# Reading a minibinder's interface with a DUF2188 domain protein

The surface this binder covers is one face of a helix and the strands beside it, where small alanines and an isoleucine lie among charged side chains. It belongs to a DUF2188 domain-containing protein from Actinomycetes, and the sequence shown may be just one domain of it.

Target: MSQPPVETYYENGKWKDKVEGKERAFKTFETKAEAQAAGRERAKELETEHIIKNMDGKISEKKSYGNDPRPPKGSRG

Starting minibinder, 79 residues: MKLDIDLSKFKPGGLSDKDMMKLLDELVAAMMKNGLSEKEAGKVLISKEFAKEMRKLEKDPTQAGIKNFVRNITKLLNQ

The predicted pose of the binder on its target:
């Protein structure tokens, strides 16, 4: 039921957003801040993780905007 | 519309990725306090006008730059 994460990453001098597993970015921007905002909104829409990568491809930050794969806290009640 | 953003939590000298996440979260919360739905706030964040202001902020990521950013987004929302 979980959606793949949305990635904000650097490629060819531009900051881009894509859904993990897709080859094409759905948005391309000049700045990291722009791409981060767009990726955040896409991740919220898909109820998935937003992963922000540095220029070198290492993960800088991530945040979940949706499904928690753990059982609900109130499983006893 | 008046966006209440606590600028004291943002350090001079630049916005880390974590700080940017917080700023965006605070902006959405402020827009919703002013009557926008979460979807309406999200549309603002992906608009071309917002993107222009984000580019300005990246060039001047100080407390003054953030203050100007919030002011300009507020103007955008009051149109």
């Amino acid at each position: 039921m979980s959606q793949p994460p949305v990635e904000t990453y650097y490629e060819n001098g531009k900051w881009k957003d894509k859904v993990e597993g897709k080859e094409r970015a759905f948005k391309t921007f000049e700045t990291k801040a722009e791409a981060q905002a767009a990726g955040r909104e896409r991740a919220k829409e898909l109820e998935t993780e937003h992963i922000i990568k540095n220029m070198d491809g290492k993960i800088s930050e991530k945040k979940s905007y949706g499904n928690d794969p753990r059982p609900p806290k109130g499983s006893r009640g | 519309m008046k966006l209440d953003i606590d600028l004291s939590k943002f350090k001079p000298g630049g916005l880390s990725d974590k700080d940017m996440m917080k700023l965006l979260d605070e902006l959405v919360a402020a827009m919703m306090k002013n009557g926008l739905s979460e979807k309406e706030a999200g549309k603002v964040l992906i608009s071309k006008e917002f993107a222009k202001e984000m580019r300005k902020l990246e060039k001047d990521p100080t407390q003054a730059g953030i203050k100007n950013f919030v002011r300009n987004i507020t103007k955008l929302l009051n149109q």

Every structure and binding outcome here is a computational prediction, and none comes from an assay. Each step makes one or two substitutions in the working design, the best binder so far, and is compared with it. Only improvements carry forward.

## The edges of the site

Is Glu38 to Ile, in binder helix 2, a substitution we would regret ordering?

Result: Probably; predicted binding gets worse. Glutamate lies against target Lys44 and forms a salt bridge with it, whereas isoleucine only grazes it. Losing that polar pairing is the likely cost.

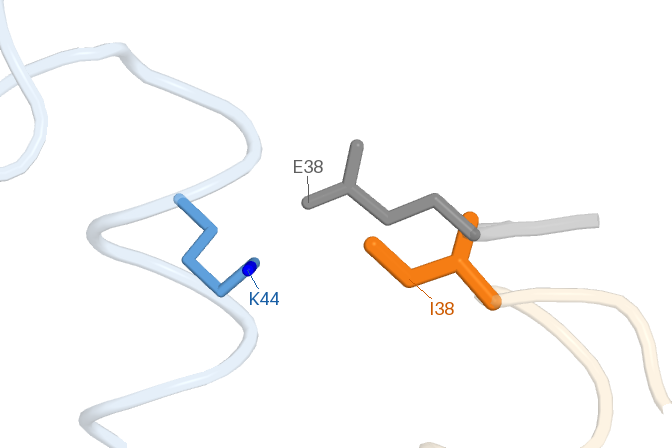
Glu38 to Ile beside target Lys44, with the old side chain gray, the new one orange and the target blue. These views use one predicted model apiece and draw its polar contacts as dashes; the text counts only contacts that most of the models share.

In which direction do Lys22 to Arg and Gln63 to His push binding?

Result: Nowhere; the prediction stays about level. These binder positions, in helices 1 and 4, make no lasting target contact before or after.

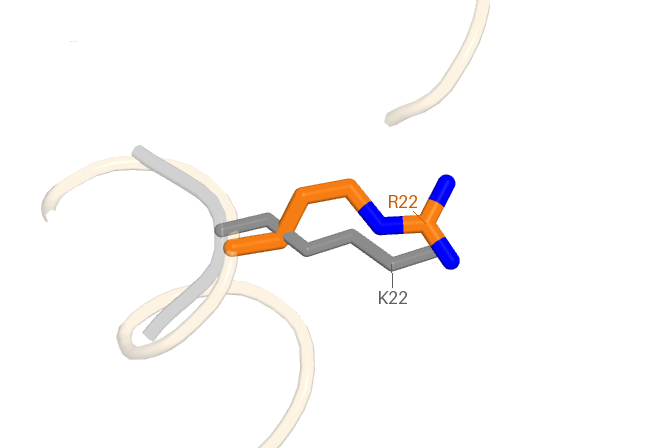
Lys22 to Arg, with no target residue near enough to draw.

Gain, loss or neutral: how should we label Asp17 to Asn with Met54 to Leu?

Result: Neutral, as modelled. In helix 1, asparagine trades a salt bridge to target Lys32 for a hydrogen bond and keeps the bonds to target Gln36 and Ser60, so a charge seems dispensable here. In helix 3, leucine still touches target Ala33 and adds Glu34.

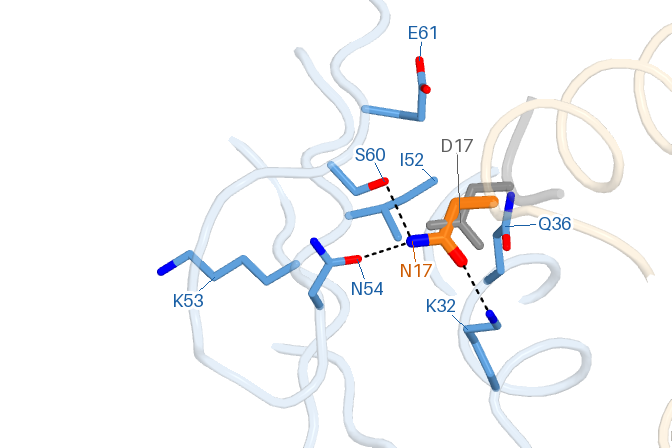
Asp17 to Asn among target Lys32, Gln36, Ile52, Ser60 and Glu61.

## Around target Arg40 and Lys44

Does Asp25 to Trp, in helix 1, impair binding?

Result: Yes, predicted binding is severely impaired. Aspartate forms salt bridges with target Arg40 and Lys63. The variant cannot be placed reliably on the target, plausibly because a bulky, neutral ring cannot replace an acid between two positive charges.

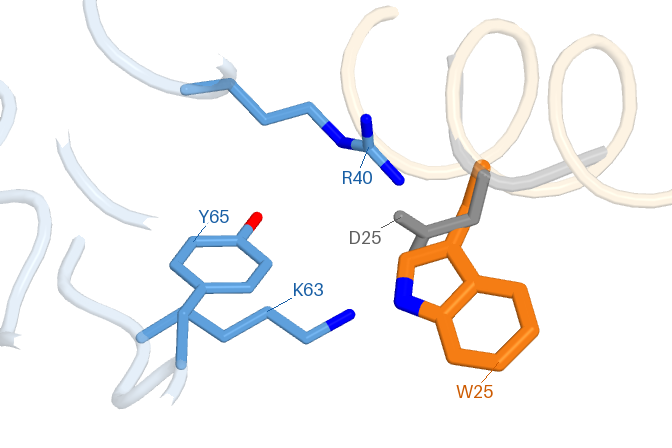
Asp25 to Trp, overlaid on the earlier pose, near target Arg40, Lys63 and Tyr65.

Suppose we change Leu24 to Lys, next door. Would this be a poorer binder?

Result: Yes, a far poorer one in the prediction. Leucine rests on target Ala37 and Arg40, while the lysine variant finds no convincing bound arrangement. Pushing a positive charge into a snug spot beside an arginine is probably costly.

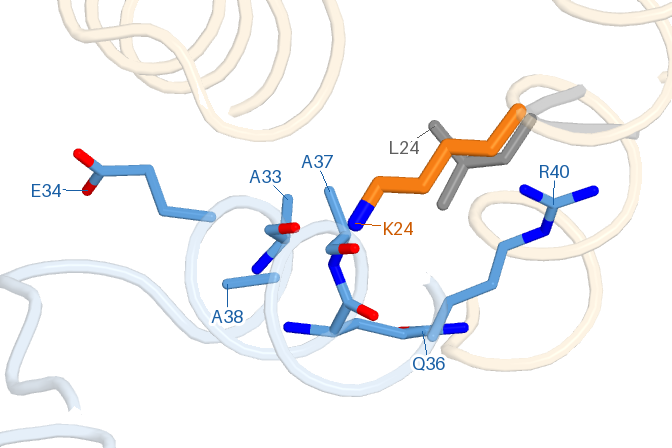
Leu24 to Lys, overlaid on the earlier pose, near target Ala37 and Arg40.

Would we regret ordering Leu45 to Glu, in helix 2?

Result: Probably; computed binding weakens. Both side chains lie against target Glu41, but glutamate brings a like charge close to it. A new salt bridge to target Arg40 apparently fails to compensate, and binder Glu38 also loses its packing against target Lys44.

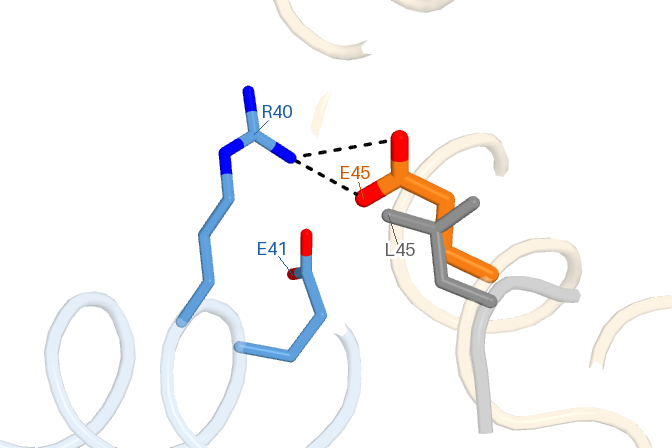
Leu45 to Glu beside target Arg40 and Glu41.

Which way do Lys18 to Ala and Asp25 to Lys, both in helix 1, push binding?

Result: Steeply downward in the prediction, with no dependable placement. Lys18 had leaned on target Glu61, and position 25 now offers a positive charge to target Arg40 and Lys63. That reversal is the natural suspect, though the substitutions are not separated.

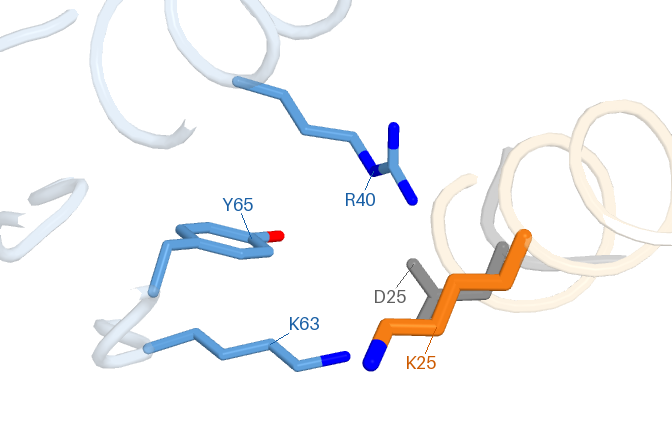
Asp25 to Lys, overlaid on the earlier pose, near target Arg40, Lys63 and Tyr65.

Is Glu38 to Gln with Phe50 to Leu a gain, a loss or neutral?

Result: Neutral for predicted binding. Glutamine stays against target Lys44 and hydrogen-bonds to it, which, set beside the isoleucine result, suggests a polar partner is enough. In helix 3, position 50 gives up only a faint touch on target Ala37.

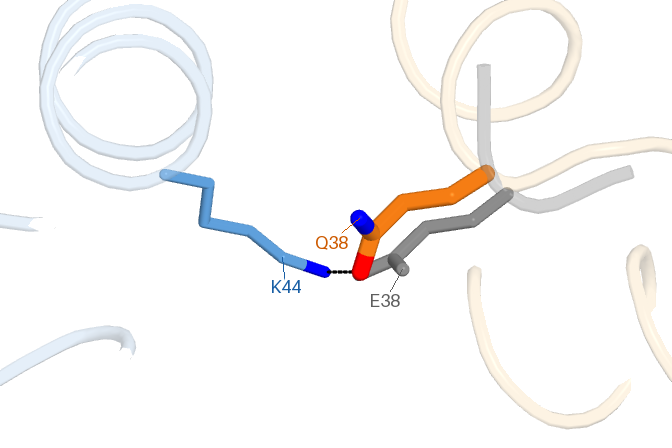
Glu38 to Gln beside target Lys44.

## The start of the target helix

Does the pair Glu26 to Asp and Ala51 to Met impair binding?

Result: No, it improves predicted binding, and both substitutions enter the working design. In helix 3, alanine reaches only target Glu34, while the longer methionine also reaches target Phe29 and Ala38. Position 26, in helix 1, has no steady contact either way. Added nonpolar packing is a plausible explanation, but neither substitution is tried alone.

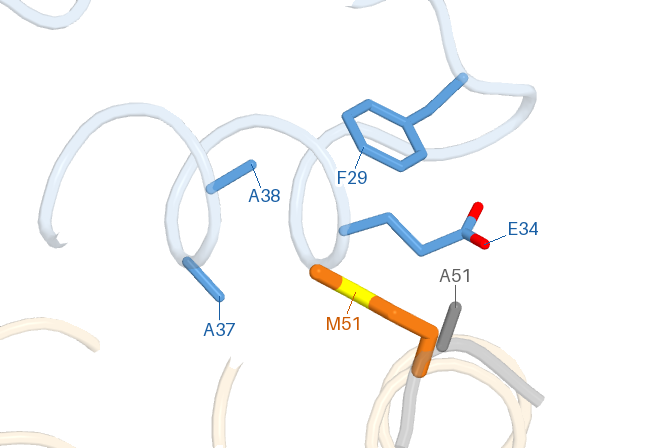
Ala51 to Met among target Phe29, Glu34, Ala37 and Ala38.

Suppose helix 1 carries Met20 to Lys. Would binding be poorer?

Result: No, it is expected to be about as good as before. Contact shifts from target Gln36 to Ala33, and lysine's long carbon stem may stand in for methionine.

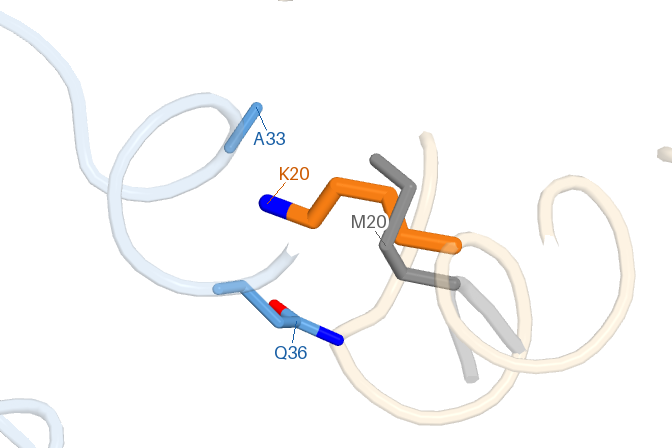
Met20 to Lys beside target Ala33 and Gln36.

Is Asp17 to Glu with Arg55 to Gln an order we would regret?

Result: Probably; modelled binding declines. Glu17 keeps the salt bridge to target Lys32 but loses the hydrogen bond to target Ser60. In helix 3, Gln55 swaps a salt bridge with target Glu34 for a hydrogen bond and leaves target Thr31. Binder Met51 also slips off target Ala38. Any of these losses could contribute.

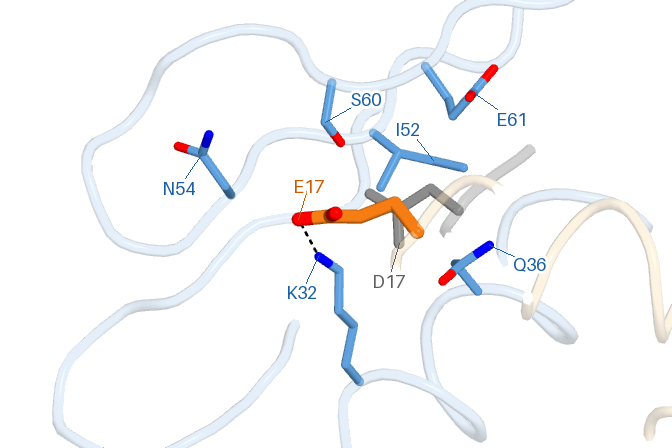
Asp17 to Glu among target Lys32, Gln36, Ile52 and Ser60.

In which direction do Arg55 to Tyr and Gln63 to His move binding?

Result: Upward, by prediction, and the working design takes both. Tyrosine gives up the salt bridge to target Glu34 but lies across target Thr31 and Glu34 and newly reaches Glu30. Binder His63 has no steady contact and appeared earlier in a neutral pair, which points toward the ring's broader packing without proving it.

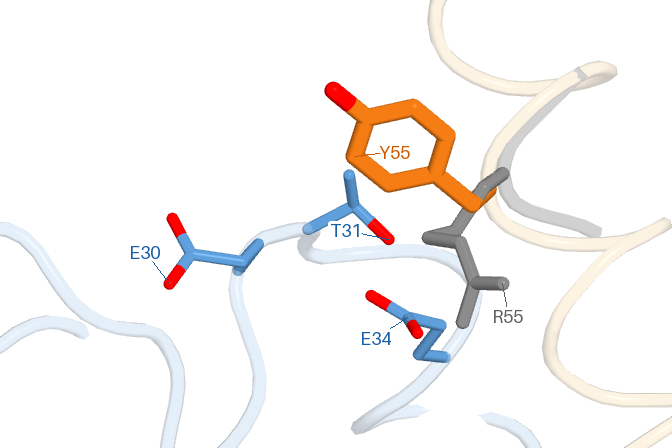
Arg55 to Tyr against target Glu30, Thr31 and Glu34.

Which label fits Leu45 to Pro with Glu58 to His: gain, loss or neutral?

Result: A large predicted loss, leaving no trustworthy bound structure. Leu45 had touched target Glu41, while Glu58, in helix 3, had covered target Thr31 to Ala33 and hydrogen-bonded to the Ala33 backbone. Proline may distort helix 2 and histidine may forfeit that bond; the blame cannot be divided.

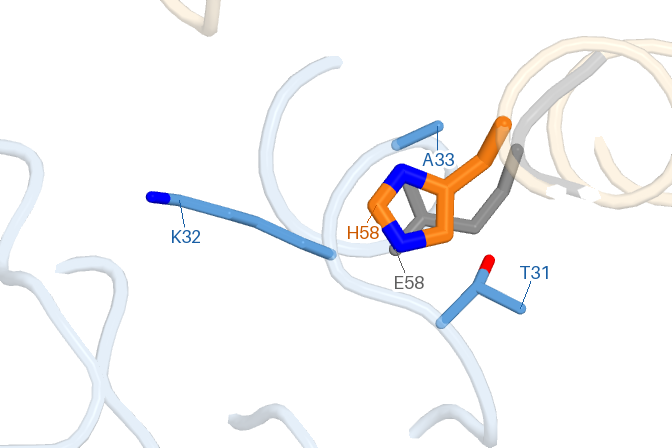
Glu58 to His, overlaid on the earlier pose, near target Thr31, Lys32 and Ala33.

## The target strands beside binder helix 1

Do Met20 to Phe and Met21 to Asp impair binding?

Result: Yes, computed binding suffers. Phe20 retains the contacts with target Ala33 and Gln36. Asp21 gains salt bridges to target Arg40 and Lys63, but abandons methionine's packing on target Ile52, Glu61 and Lys63 and sits near Glu61's negative charge. Binder Glu58 also loses its bond to the target backbone. Together, these costs seem to outweigh the new bridges.

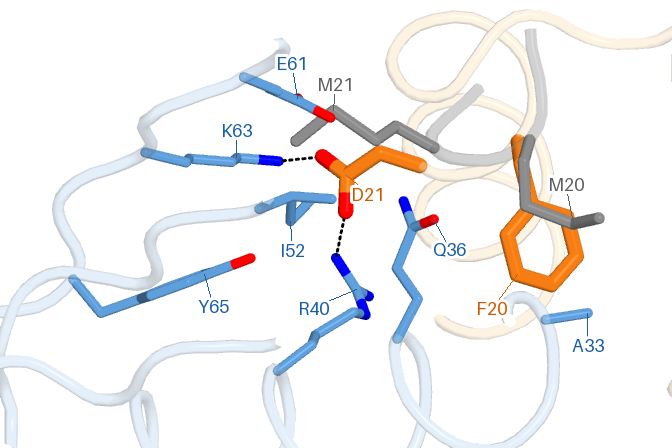
Met21 to Asp and Met20 to Phe near target Ala33, Gln36, Arg40, Ile52, Glu61 and Lys63.

Suppose Asp25 to Trp is made in the current working design. Would it become a poorer binder?

Result: Yes, predicted to be far poorer, again without a credible placement. The gains made elsewhere apparently cannot replace the salt bridges to target Arg40 and Lys63.

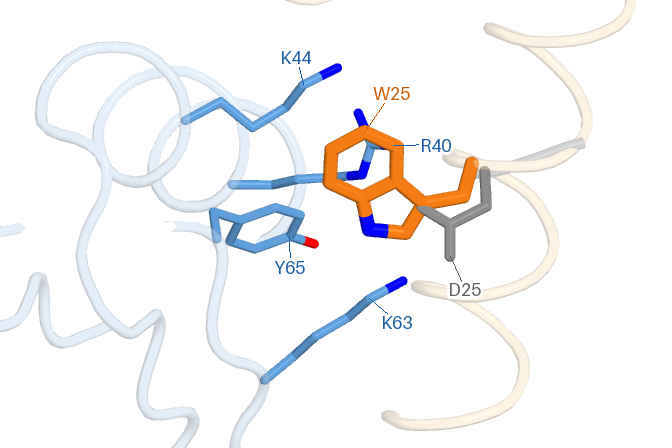
Asp25 to Trp, overlaid on the earlier pose, near target Arg40, Lys44, Lys63 and Tyr65.

## Binder helices 3 and 4

Would we regret ordering Phe69 to Leu, in helix 4?

Result: No, predicted binding improves, and Leu69 joins the working design. Neither side chain steadily touches the target, so the contacts do not explain the gain.

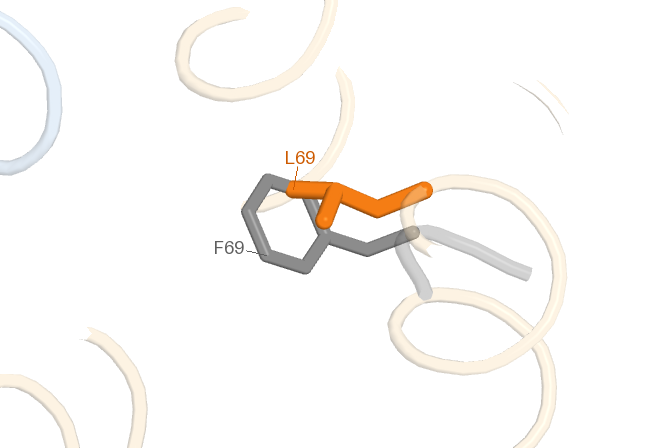
Phe69 to Leu, with no target residue near enough to draw.

Which way does Glu58 to Met push binding?

Result: Sharply downward, as computed. Glutamate covers target Thr31 to Ala33 and now hydrogen-bonds to the backbone of both Lys32 and Ala33. Methionine touches only Ala33, and binder Met54 and Tyr55 lose contact with target Glu34. A helix's first turn exposes backbone NH groups, which likely explains why a carboxylate suits this spot.

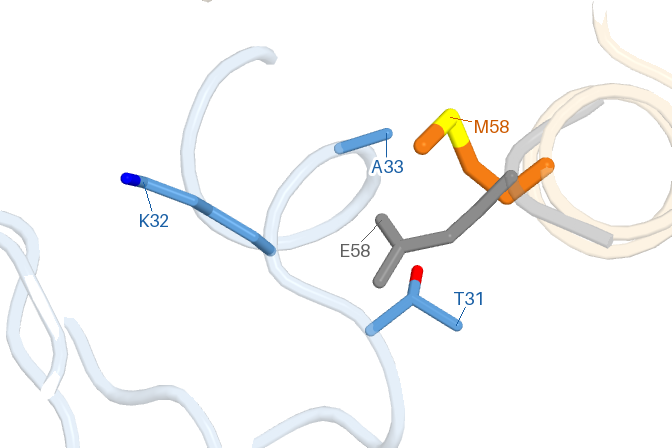
Glu58 to Met beside target Thr31, Lys32 and Ala33.

## The whole interface

The best design carries Glu26 to Asp, Ala51 to Met, Arg55 to Tyr, Gln63 to His and Phe69 to Leu. It is predicted to bind far better than the start, with a confidently modelled interface.

Final design: MKLDIDLSKFKPGGLSDKDMMKLLDDLVAAMMKNGLSEKEAGKVLISKEFMKEMYKLEKDPTHAGIKNLVRNITKLLNQ

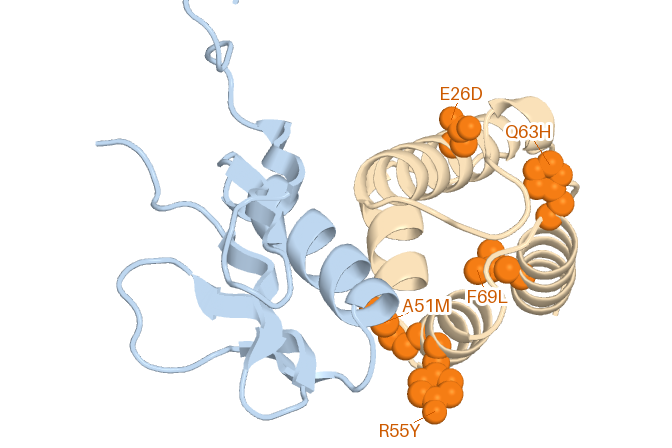
The final complex, with the target pale blue, the binder pale orange and side chains that differ from the start as orange spheres.

What does this target want? The predictions favor two acidic anchors on the binder: Asp25 between target Arg40 and Lys63, and Glu58 at the start of the target helix. They favor nonpolar packing from binder Met21, Leu24 and Leu45, and larger contact surfaces from Met51 and Tyr55, although the evidence for positions 21, 51 and 55 comes from paired substitutions. Binder positions 17 and 38 appear to accept an acid or its matching amide, and position 20 seems tolerant.

The predictions argue against tryptophan or, probably, lysine at binder position 25, lysine at 24, and nonpolar replacements at 38 or 58. They also discourage trading packing at 21 or 45 for an acid beside a target glutamate, even when it brings a new salt bridge.